The target is an ImmA/IrrE family metallo-endopeptidase from Eubacteriales, possibly a single domain of the full protein. Its site is a patch of strands and adjoining loops, bordered by helices. The binder is a 63-residue miniprotein that meets it with two helices and two strands.

Target sequence: MSKYEDLICEYEDTLDIEEHSMLHEGLYGDDTIWIKKGLTEQRKACILAEELGHYETSVGNILDLNELNNAKQERAARLWAYNKLIPLEHIKEACRNGCTDIYEIAEYLDIDEAFLRESIICYESKYGDIWQEEKQQAFADALLNCTRNADIDILE

Starting binder sequence: QSREELLAMLRRSLARGKSRPFSAGGERVIFSPLPENPERTEERMQEFARSVFEEDEEEEEAQ

Computed backbone of the complex, before any changes:
């Protein structure tokens, strides 16, 4: 089963998860998640995990609409989704199994490439130097540079 | 169709008294279960639902 189907099975008794033709990729509210029709299976899994992150990280407390609190909530939900779909150890495993660039890792993990890039940036920001054991691998050097200046400049 | 389903969901959420936000595309809204101004609340719900589907050109037919 795909990651998307696995998440559906896990949460279908807890949340209403539906697919709809809409502008945005995902919608969350009132114990309901909508996923945009026409996305790849890999993209749908990532979007669903992000919406599930909102559910899991906001349980039991009242939401505050100020921008700072919203930004913290978004980061928490994304981190939850990254840990759910691509725990840091799975990324390291891909490196140990010979993946040498982000495309190969995304294929190895069967995950959306943009989601993988975002997760690596987040893990690096949160944990610091995550590649100590993998620094001698070409992949680790290439991946540590996922910054915003340019694709190649990110490697610095 | 899906816009009408979203509006129905928003209205059911109000009836349940939940204050959890709805979010889509990075936008977040909360609707009060006991609104001070029901007409403004309805306008805000319509605006949110429209923003979820705006580029489908169904906006013109919402009247």
């Amino acid at each position: 089963m795909s990651k998307y189907e696995d998440l559906i099975c896990e949460y279908e008794d807890t949340l209403d998860i539906e697919e709809h033709s809409m502008l945005h990729e995902g919608l969350y509210g009132d114990d309901t998640i909508w996923i945009k029709k026409g996305l790849t299976e890999q993209r749908k899994a990532c979007i669903l995990a992000e919406e599930l992150g909102h559910y899991e990280t906001s349980v039991g407390n009242i939401l505050d609409l100020n921008e700072l609190n919203n930004a913290k909530q978004e980061r928490a939900a994304r981190l939850w989704a990254y840990n759910k779909l691509i725990p840091l150890e799975h990324i390291k495993e891909a490196c140990r199994n010979g993946c040498t660039d982000i495309y190969e890792i995304a294929e190895y993990l069967d995950i959306d490439e943009a989601f993988l890039r975002e997760s690596i940036i987040c893990y690096e920001s949160k944990y610091g130097d995550i590649w100590q054991e993998e620094k001698q691998q070409a992949f680790a050097d290439a991946l540590l540079n996922c910054t915003r200046n340019a694709d190649i400049d990110i490697l610095e | 169709q899906s816009r009408e389903e979203l509006l129905a969901m928003l209205r059911r959420s109000l009836a349940r008294g939940k204050s959890r936000p709805f979010s889509a595309g990075g936008e977040r809204v909360i609707f009060s279960p006991l609104p001070e101004n029901p007409e403004r609340t309805e306008e805000r719900m319509q605006e949110f639902a429209r923003s979820v589907f705006e580029e489908d050109e169904e906006e013109e037919e919402a009247q």

All structures and binding outcomes here come from computation, and none has been measured. Each candidate makes one replacement in the reference, which is the best binder so far and initially the starting sequence.

## Candidate 1: position 6

L to T at position 6 changes a first-helix residue that rests against the target's L27 and W34. Predicted binding is much weaker, and the replacement is dropped. The model cannot place this binder with confidence, so there are no new contacts to interpret. Threonine is shorter, more polar and less suited to a helix, and probably cannot cover this hydrophobic patch.

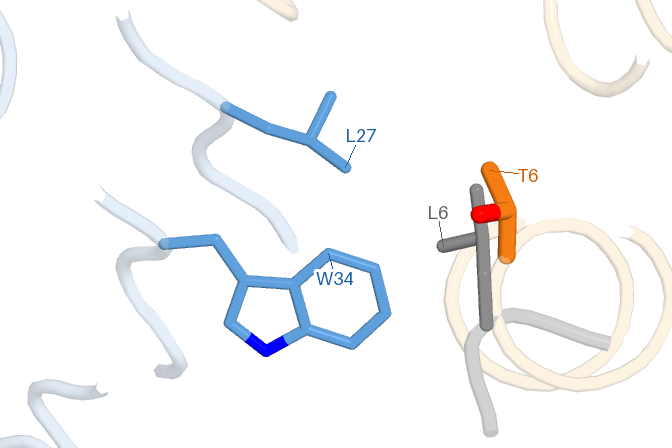
L to T at position 6 beside target L27 and W34, with the old side chain in gray, the new one in orange and target residues in blue. Throughout, dashed lines are the polar contacts of just the one model drawn; some don't hold up in repeat predictions, and the text doesn't count them.

## Candidate 2: position 55

E to Y at position 55 alters a loop residue lying against target L23. The replacement is predicted to be neutral and is not kept. Tyrosine touches the same leucine and finds no other partner, suggesting that this contact is indifferent to the choice between an acid and an aromatic ring.

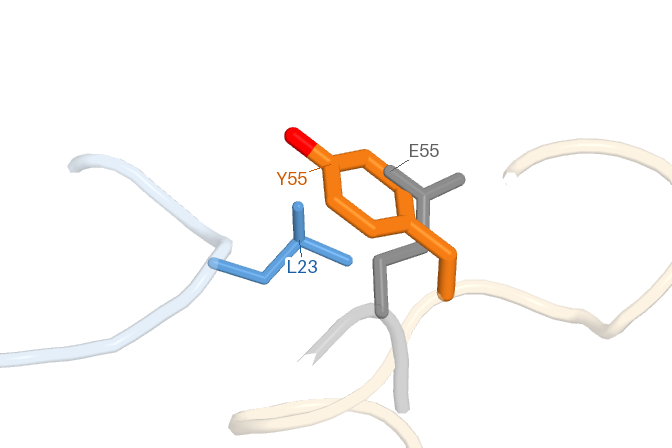
E to Y at position 55, with target L23.

## Candidate 3: position 24

A to N at position 24 falls in the first strand, where alanine contacts target H24 and L27. By the model, this candidate is less likely to bind, so alanine stays. Asparagine retains H24 but loses L27, and the backbone hydrogen bond from binder S23 to target Y28 disappears. Binder M9 and F22 also lose contacts, although R12 gains a salt bridge to target D30. A larger, polar side chain seems to disturb how the strand sits.

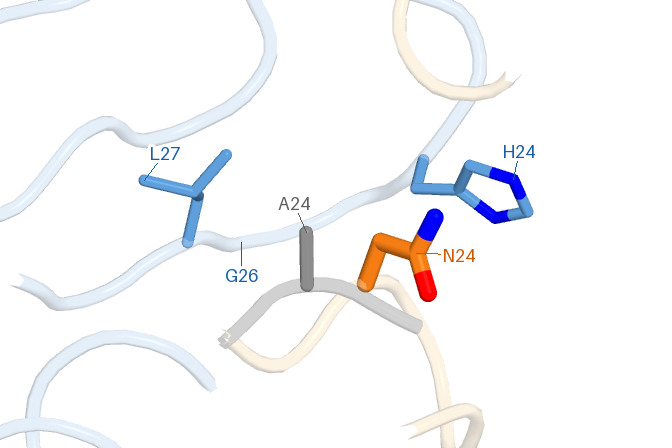
A to N at position 24, with target H24, G26 and L27.

## Candidate 4: position 21

P to R at position 21 replaces a loop proline that only grazes target Y28 and G29. The change is predicted to be deleterious and is discarded. Arginine reaches target L63 and hydrogen-bonds to Q73, so the added contacts do not explain the result. Proline's rigidity may help position the strand that follows.

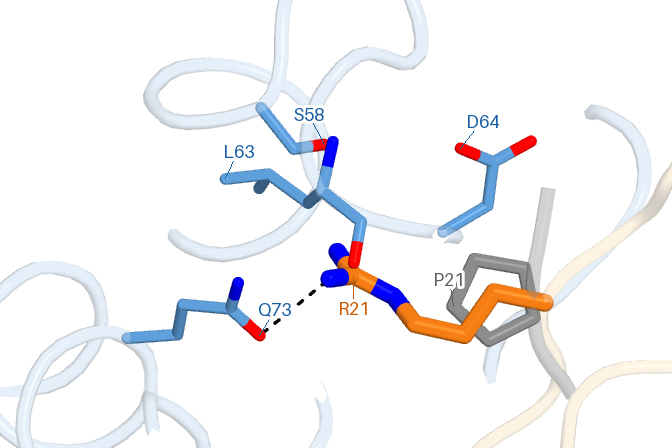
P to R at position 21, with target S58, L63, D64 and Q73.

## Candidate 5: position 16

R to E at position 16 reverses the charge of a first-helix residue that forms a salt bridge with target D30. Predicted binding is about the same, and the reference stands. Glutamate makes no lasting contact with the target, so the bridge appears to contribute little, as is common for charge pairs exposed to water.

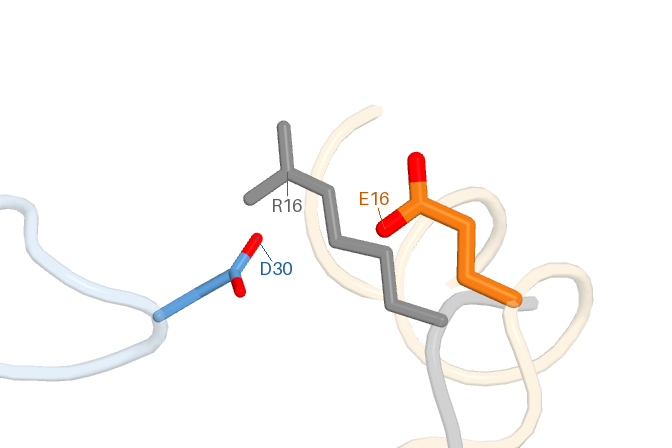
R to E at position 16, with target D30.

## Candidate 6: position 23

S to R at position 23 changes a first-strand residue whose backbone hydrogen-bonds to that of target Y28. Predicted binding is stronger, and this candidate becomes the reference. The backbone bond survives, while arginine adds hydrogen bonds to target H54, N70 and Q73, packing against H54 and Q73, and a salt bridge to E74. Its length and its charged tip, with several hydrogen-bond donors, probably let it engage a polar cluster beyond serine's reach.

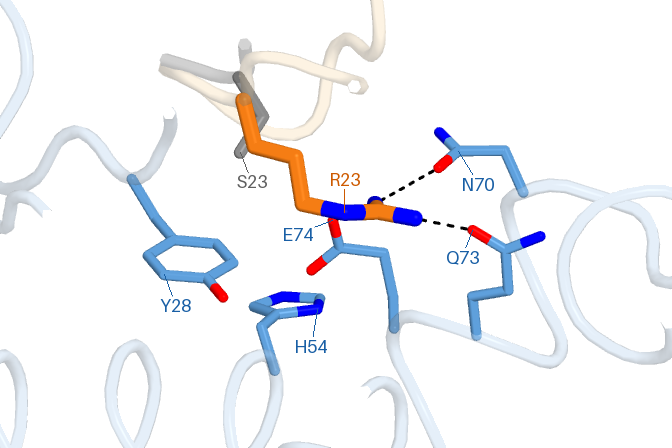
S to R at position 23, with target Y28, H54, N70, Q73 and E74.

## Candidate 7: position 22

F to W at position 22 enlarges the neighboring strand residue, which lies over target G29 and D30. The replacement is predicted to be beneficial and joins R23 in the reference. Tryptophan keeps both contacts and extends to target L27. Nearby, binder M9 and S13 stop packing against D30, and S13 hydrogen-bonds to it instead. The broader ring plausibly covers more hydrophobic surface, with room afforded by the target's glycine.

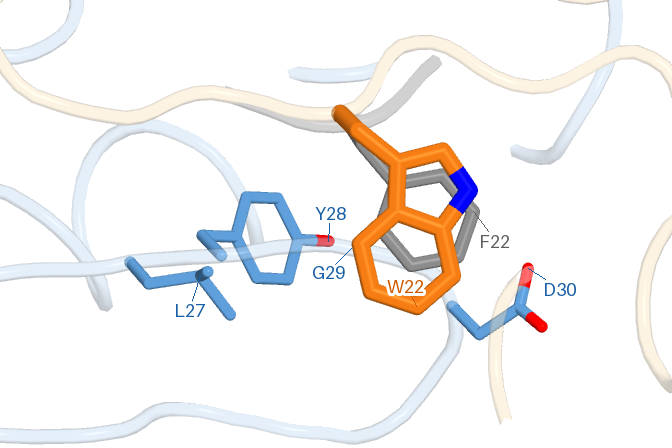
F to W at position 22, with target L27, Y28, G29 and D30.

## Candidate 8: position 14

L to A at position 14 shortens a first-helix residue with no consistent target contact. The candidate is about as likely to bind as the reference, by the model, and is not adopted. Alanine also stays clear of the target, and its readiness to form helices may make the trimming easy to tolerate.

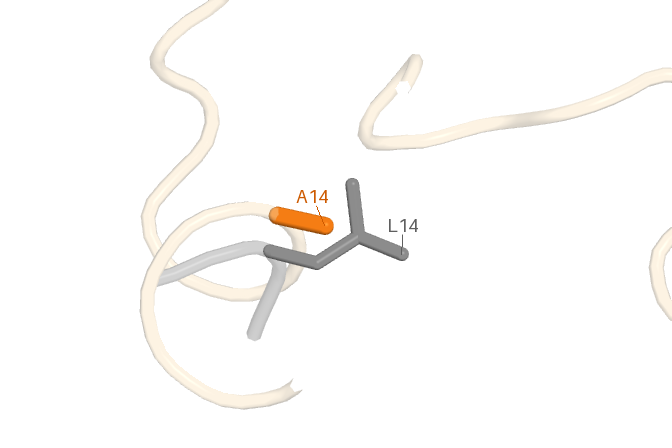
L to A at position 14, with no target residue close enough to be drawn.

## Candidate 9: position 53

F to Q at position 53 removes a second-helix ring that sits against target S21 and M22. This is predicted to be strongly deleterious, and phenylalanine is retained. Glutamine merely brushes target S21, M22 and W34, and a new hydrogen bond from binder R28 to target N70 does not compensate. The site appears to need a nonpolar side chain that fits closely.

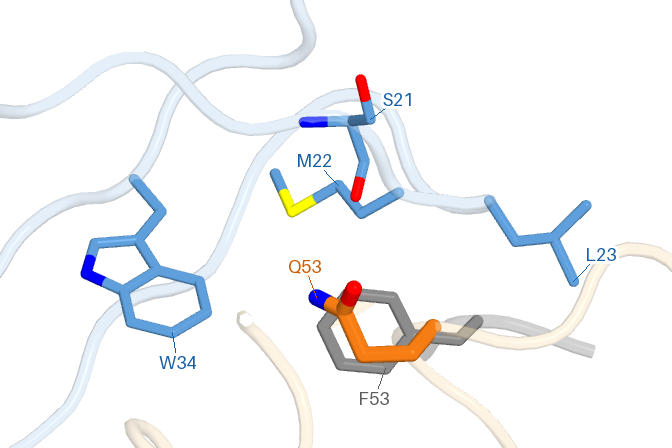
F to Q at position 53, with target S21, M22, L23 and W34.

## Candidate 10: position 43

E to R at position 43 reverses a charge in the second helix, where glutamate has no regular partner on the target. Predicted binding is essentially unchanged, as is the reference. Arginine finds no partner either. The salt bridge between binder R16 and target D30 is lost, a further sign that it is dispensable.

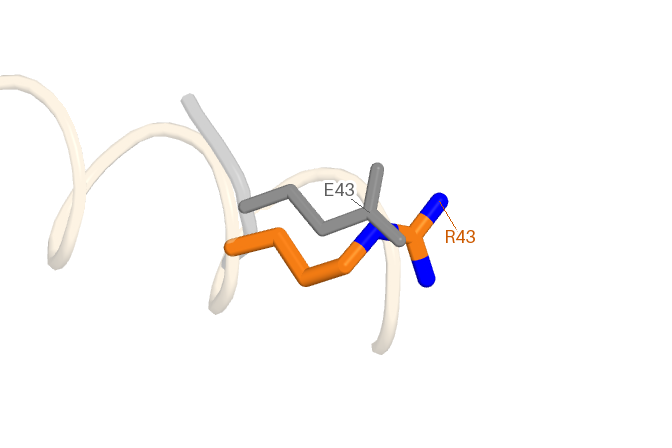
E to R at position 43, with no target residue near enough to show.

## Candidate 11: position 24

A to E at position 24 puts an acid in place of the methyl group touching target H24 and L27. The model makes this candidate far less likely to bind, and it is set aside. No reliable bound arrangement emerges. Together with the asparagine result, this suggests a tight, partly nonpolar space where extra polar bulk is costly and a charge more so.

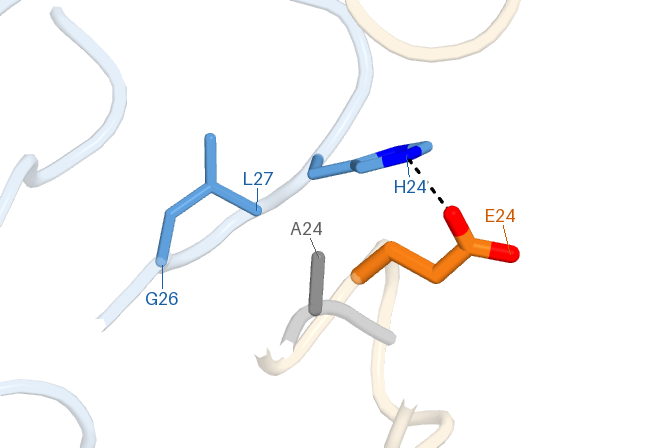
A to E at position 24, with target H24, G26 and L27.

## Candidate 12: position 13

S to Y at position 13 replaces the first-helix serine that hydrogen-bonds to target D30. Predicted binding is weaker, so serine remains. Tyrosine packs against D30 without that bond. Binder R23 loses its bond to target Q73 and binder F53 loses target S21, while new contacts form with target G26, Y28 and N70. The bulky ring may shift the binder enough to loosen more useful interactions.

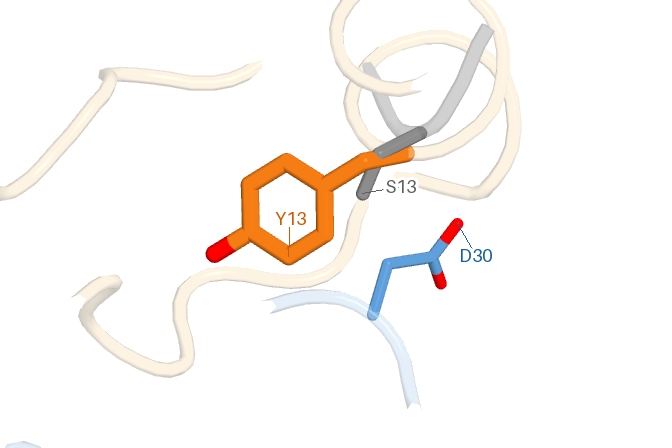
S to Y at position 13, with target D30.

## Candidate 13: position 2

S to E at position 2 changes the start of the first helix, where serine hydrogen-bonds to target H20 and touches H20 and W34. By the model, the candidate is less likely to bind, and it is not carried forward. Glutamate keeps the H20 interactions and adds a hydrogen bond to the backbone of target S21, but loses W34. That loss may matter, as may adding negative charge near an acidic stretch of the target.

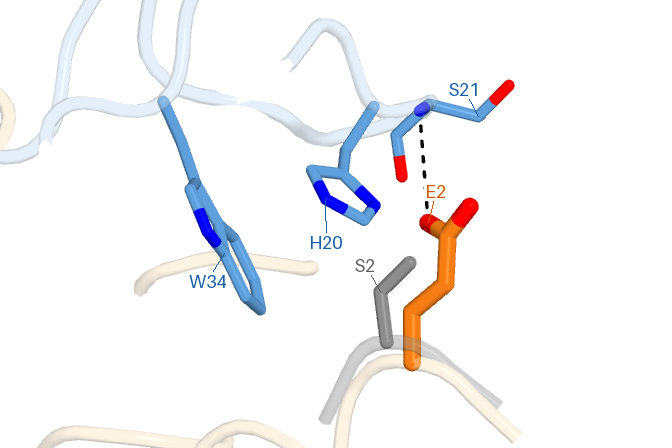
S to E at position 2, with target H20, S21 and W34.

## Candidate 14: position 25

G to F at position 25 adds a ring to a loop residue in only faint contact with target H24 and G26. The replacement is predicted to be deleterious and is dropped. Phenylalanine contacts target E25, G26, I47 and E50, gaining a backbone hydrogen bond to G26. However, binder R23 loses its bond to target Q73, A24 loses L27, and S51 loses its bond to H24. Accommodating the ring, or giving up glycine's flexibility, seems to displace established contacts.

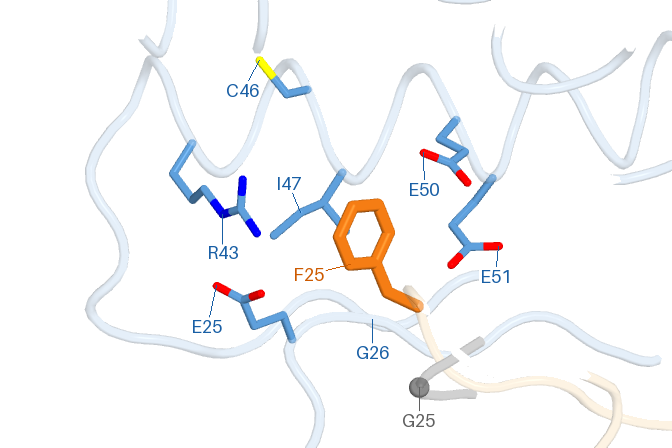
G to F at position 25, with target residues including E25, G26, I47 and E50.

## Candidate 15: position 9

M to L at position 9 exchanges a first-helix side chain resting on target T32 and W34. The effect is predicted to be neutral, and methionine stays. Leucine loses T32 but holds W34, so hydrophobic cover of the tryptophan may be all that this position needs to supply.

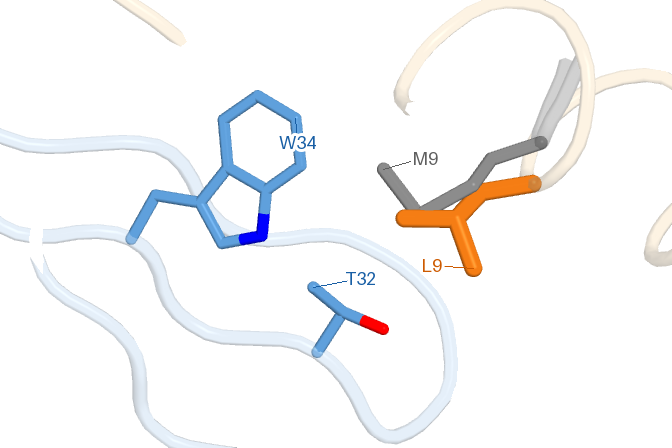
M to L at position 9, with target T32 and W34.

## Candidate 16: position 53

F to E at position 53 puts a carboxylate where the ring meets target S21 and M22. Predicted binding is far weaker, and the reference is unchanged. Glutamate loses both contacts and just skims target L23. Binder S2 stops packing on target H20, and new contacts elsewhere with target S21 and L63 do not make up the difference. As with glutamine, a polar group seems unable to stand in for the nonpolar ring.

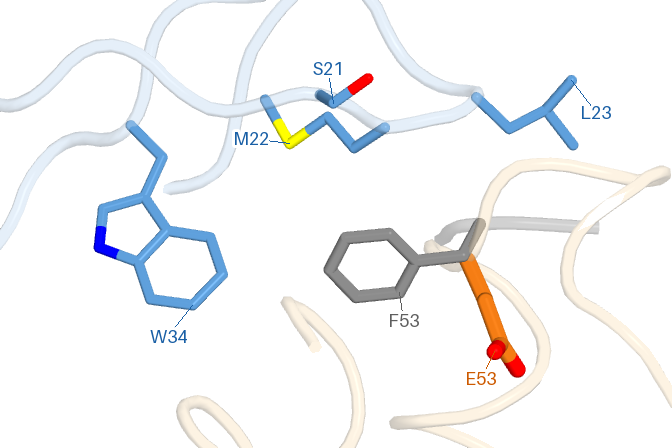
F to E at position 53, with target S21, M22, L23 and W34.

## Candidate 17: position 53

F to Y at position 53 adds a hydroxyl to the ring that contacts target S21 and M22. This candidate is much less likely to bind, by the model, and is not kept. Tyrosine holds M22 and touches W34 but loses S21, while binder S2 again loses its packing on target H20. Aromatic character alone is apparently insufficient: all three replacements here add polar atoms, which this space may be unable to accommodate.

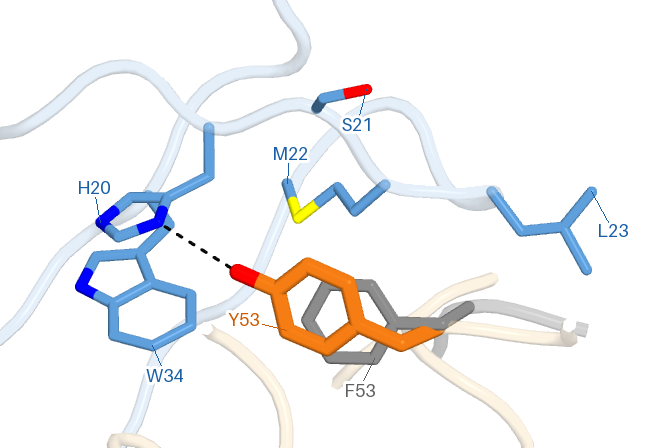
F to Y at position 53, with target H20, S21, M22, L23 and W34.

## What the target favors

The best design is candidate 7, carrying S to R at position 23 and F to W at position 22. Its modelled interface is confident, and its predicted binding is much stronger than that of the starting binder.

Final binder sequence: QSREELLAMLRRSLARGKSRPWRAGGERVIFSPLPENPERTEERMQEFARSVFEEDEEEEEAQ

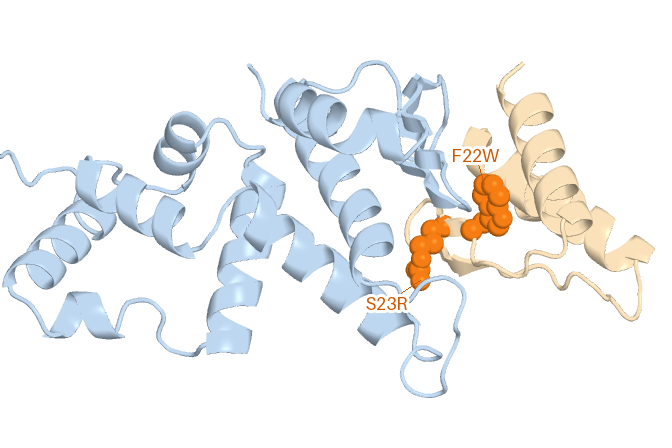
The final complex, with the target in pale blue, the binder in pale orange and the side chains that differ from the start as orange spheres.

The predictions favor a hydrophobic center around target M22, L27 and W34. On the binder, this means leucine at position 6, a broad tryptophan at 22, a small alanine at 24 and phenylalanine at 53, with methionine or leucine at 9. Binder F48 and V52 also cover this surface, though neither is varied here. Alongside it, the predictions favor arginine at 23, pairing through its backbone with target Y28 and reaching H54, N70, Q73 and E74 with its side chain.

The model disfavors polar replacements at binder positions 6, 24 and 53, even the single added hydroxyl of tyrosine at 53. It also prefers serine to glutamate at 2, proline to arginine at 21, and small residues to aromatic rings at 13 and 25, even though these replacements make contacts of their own. Positions 14, 16, 43 and 55 each tolerate the one replacement tried, and look like the safest places for variation.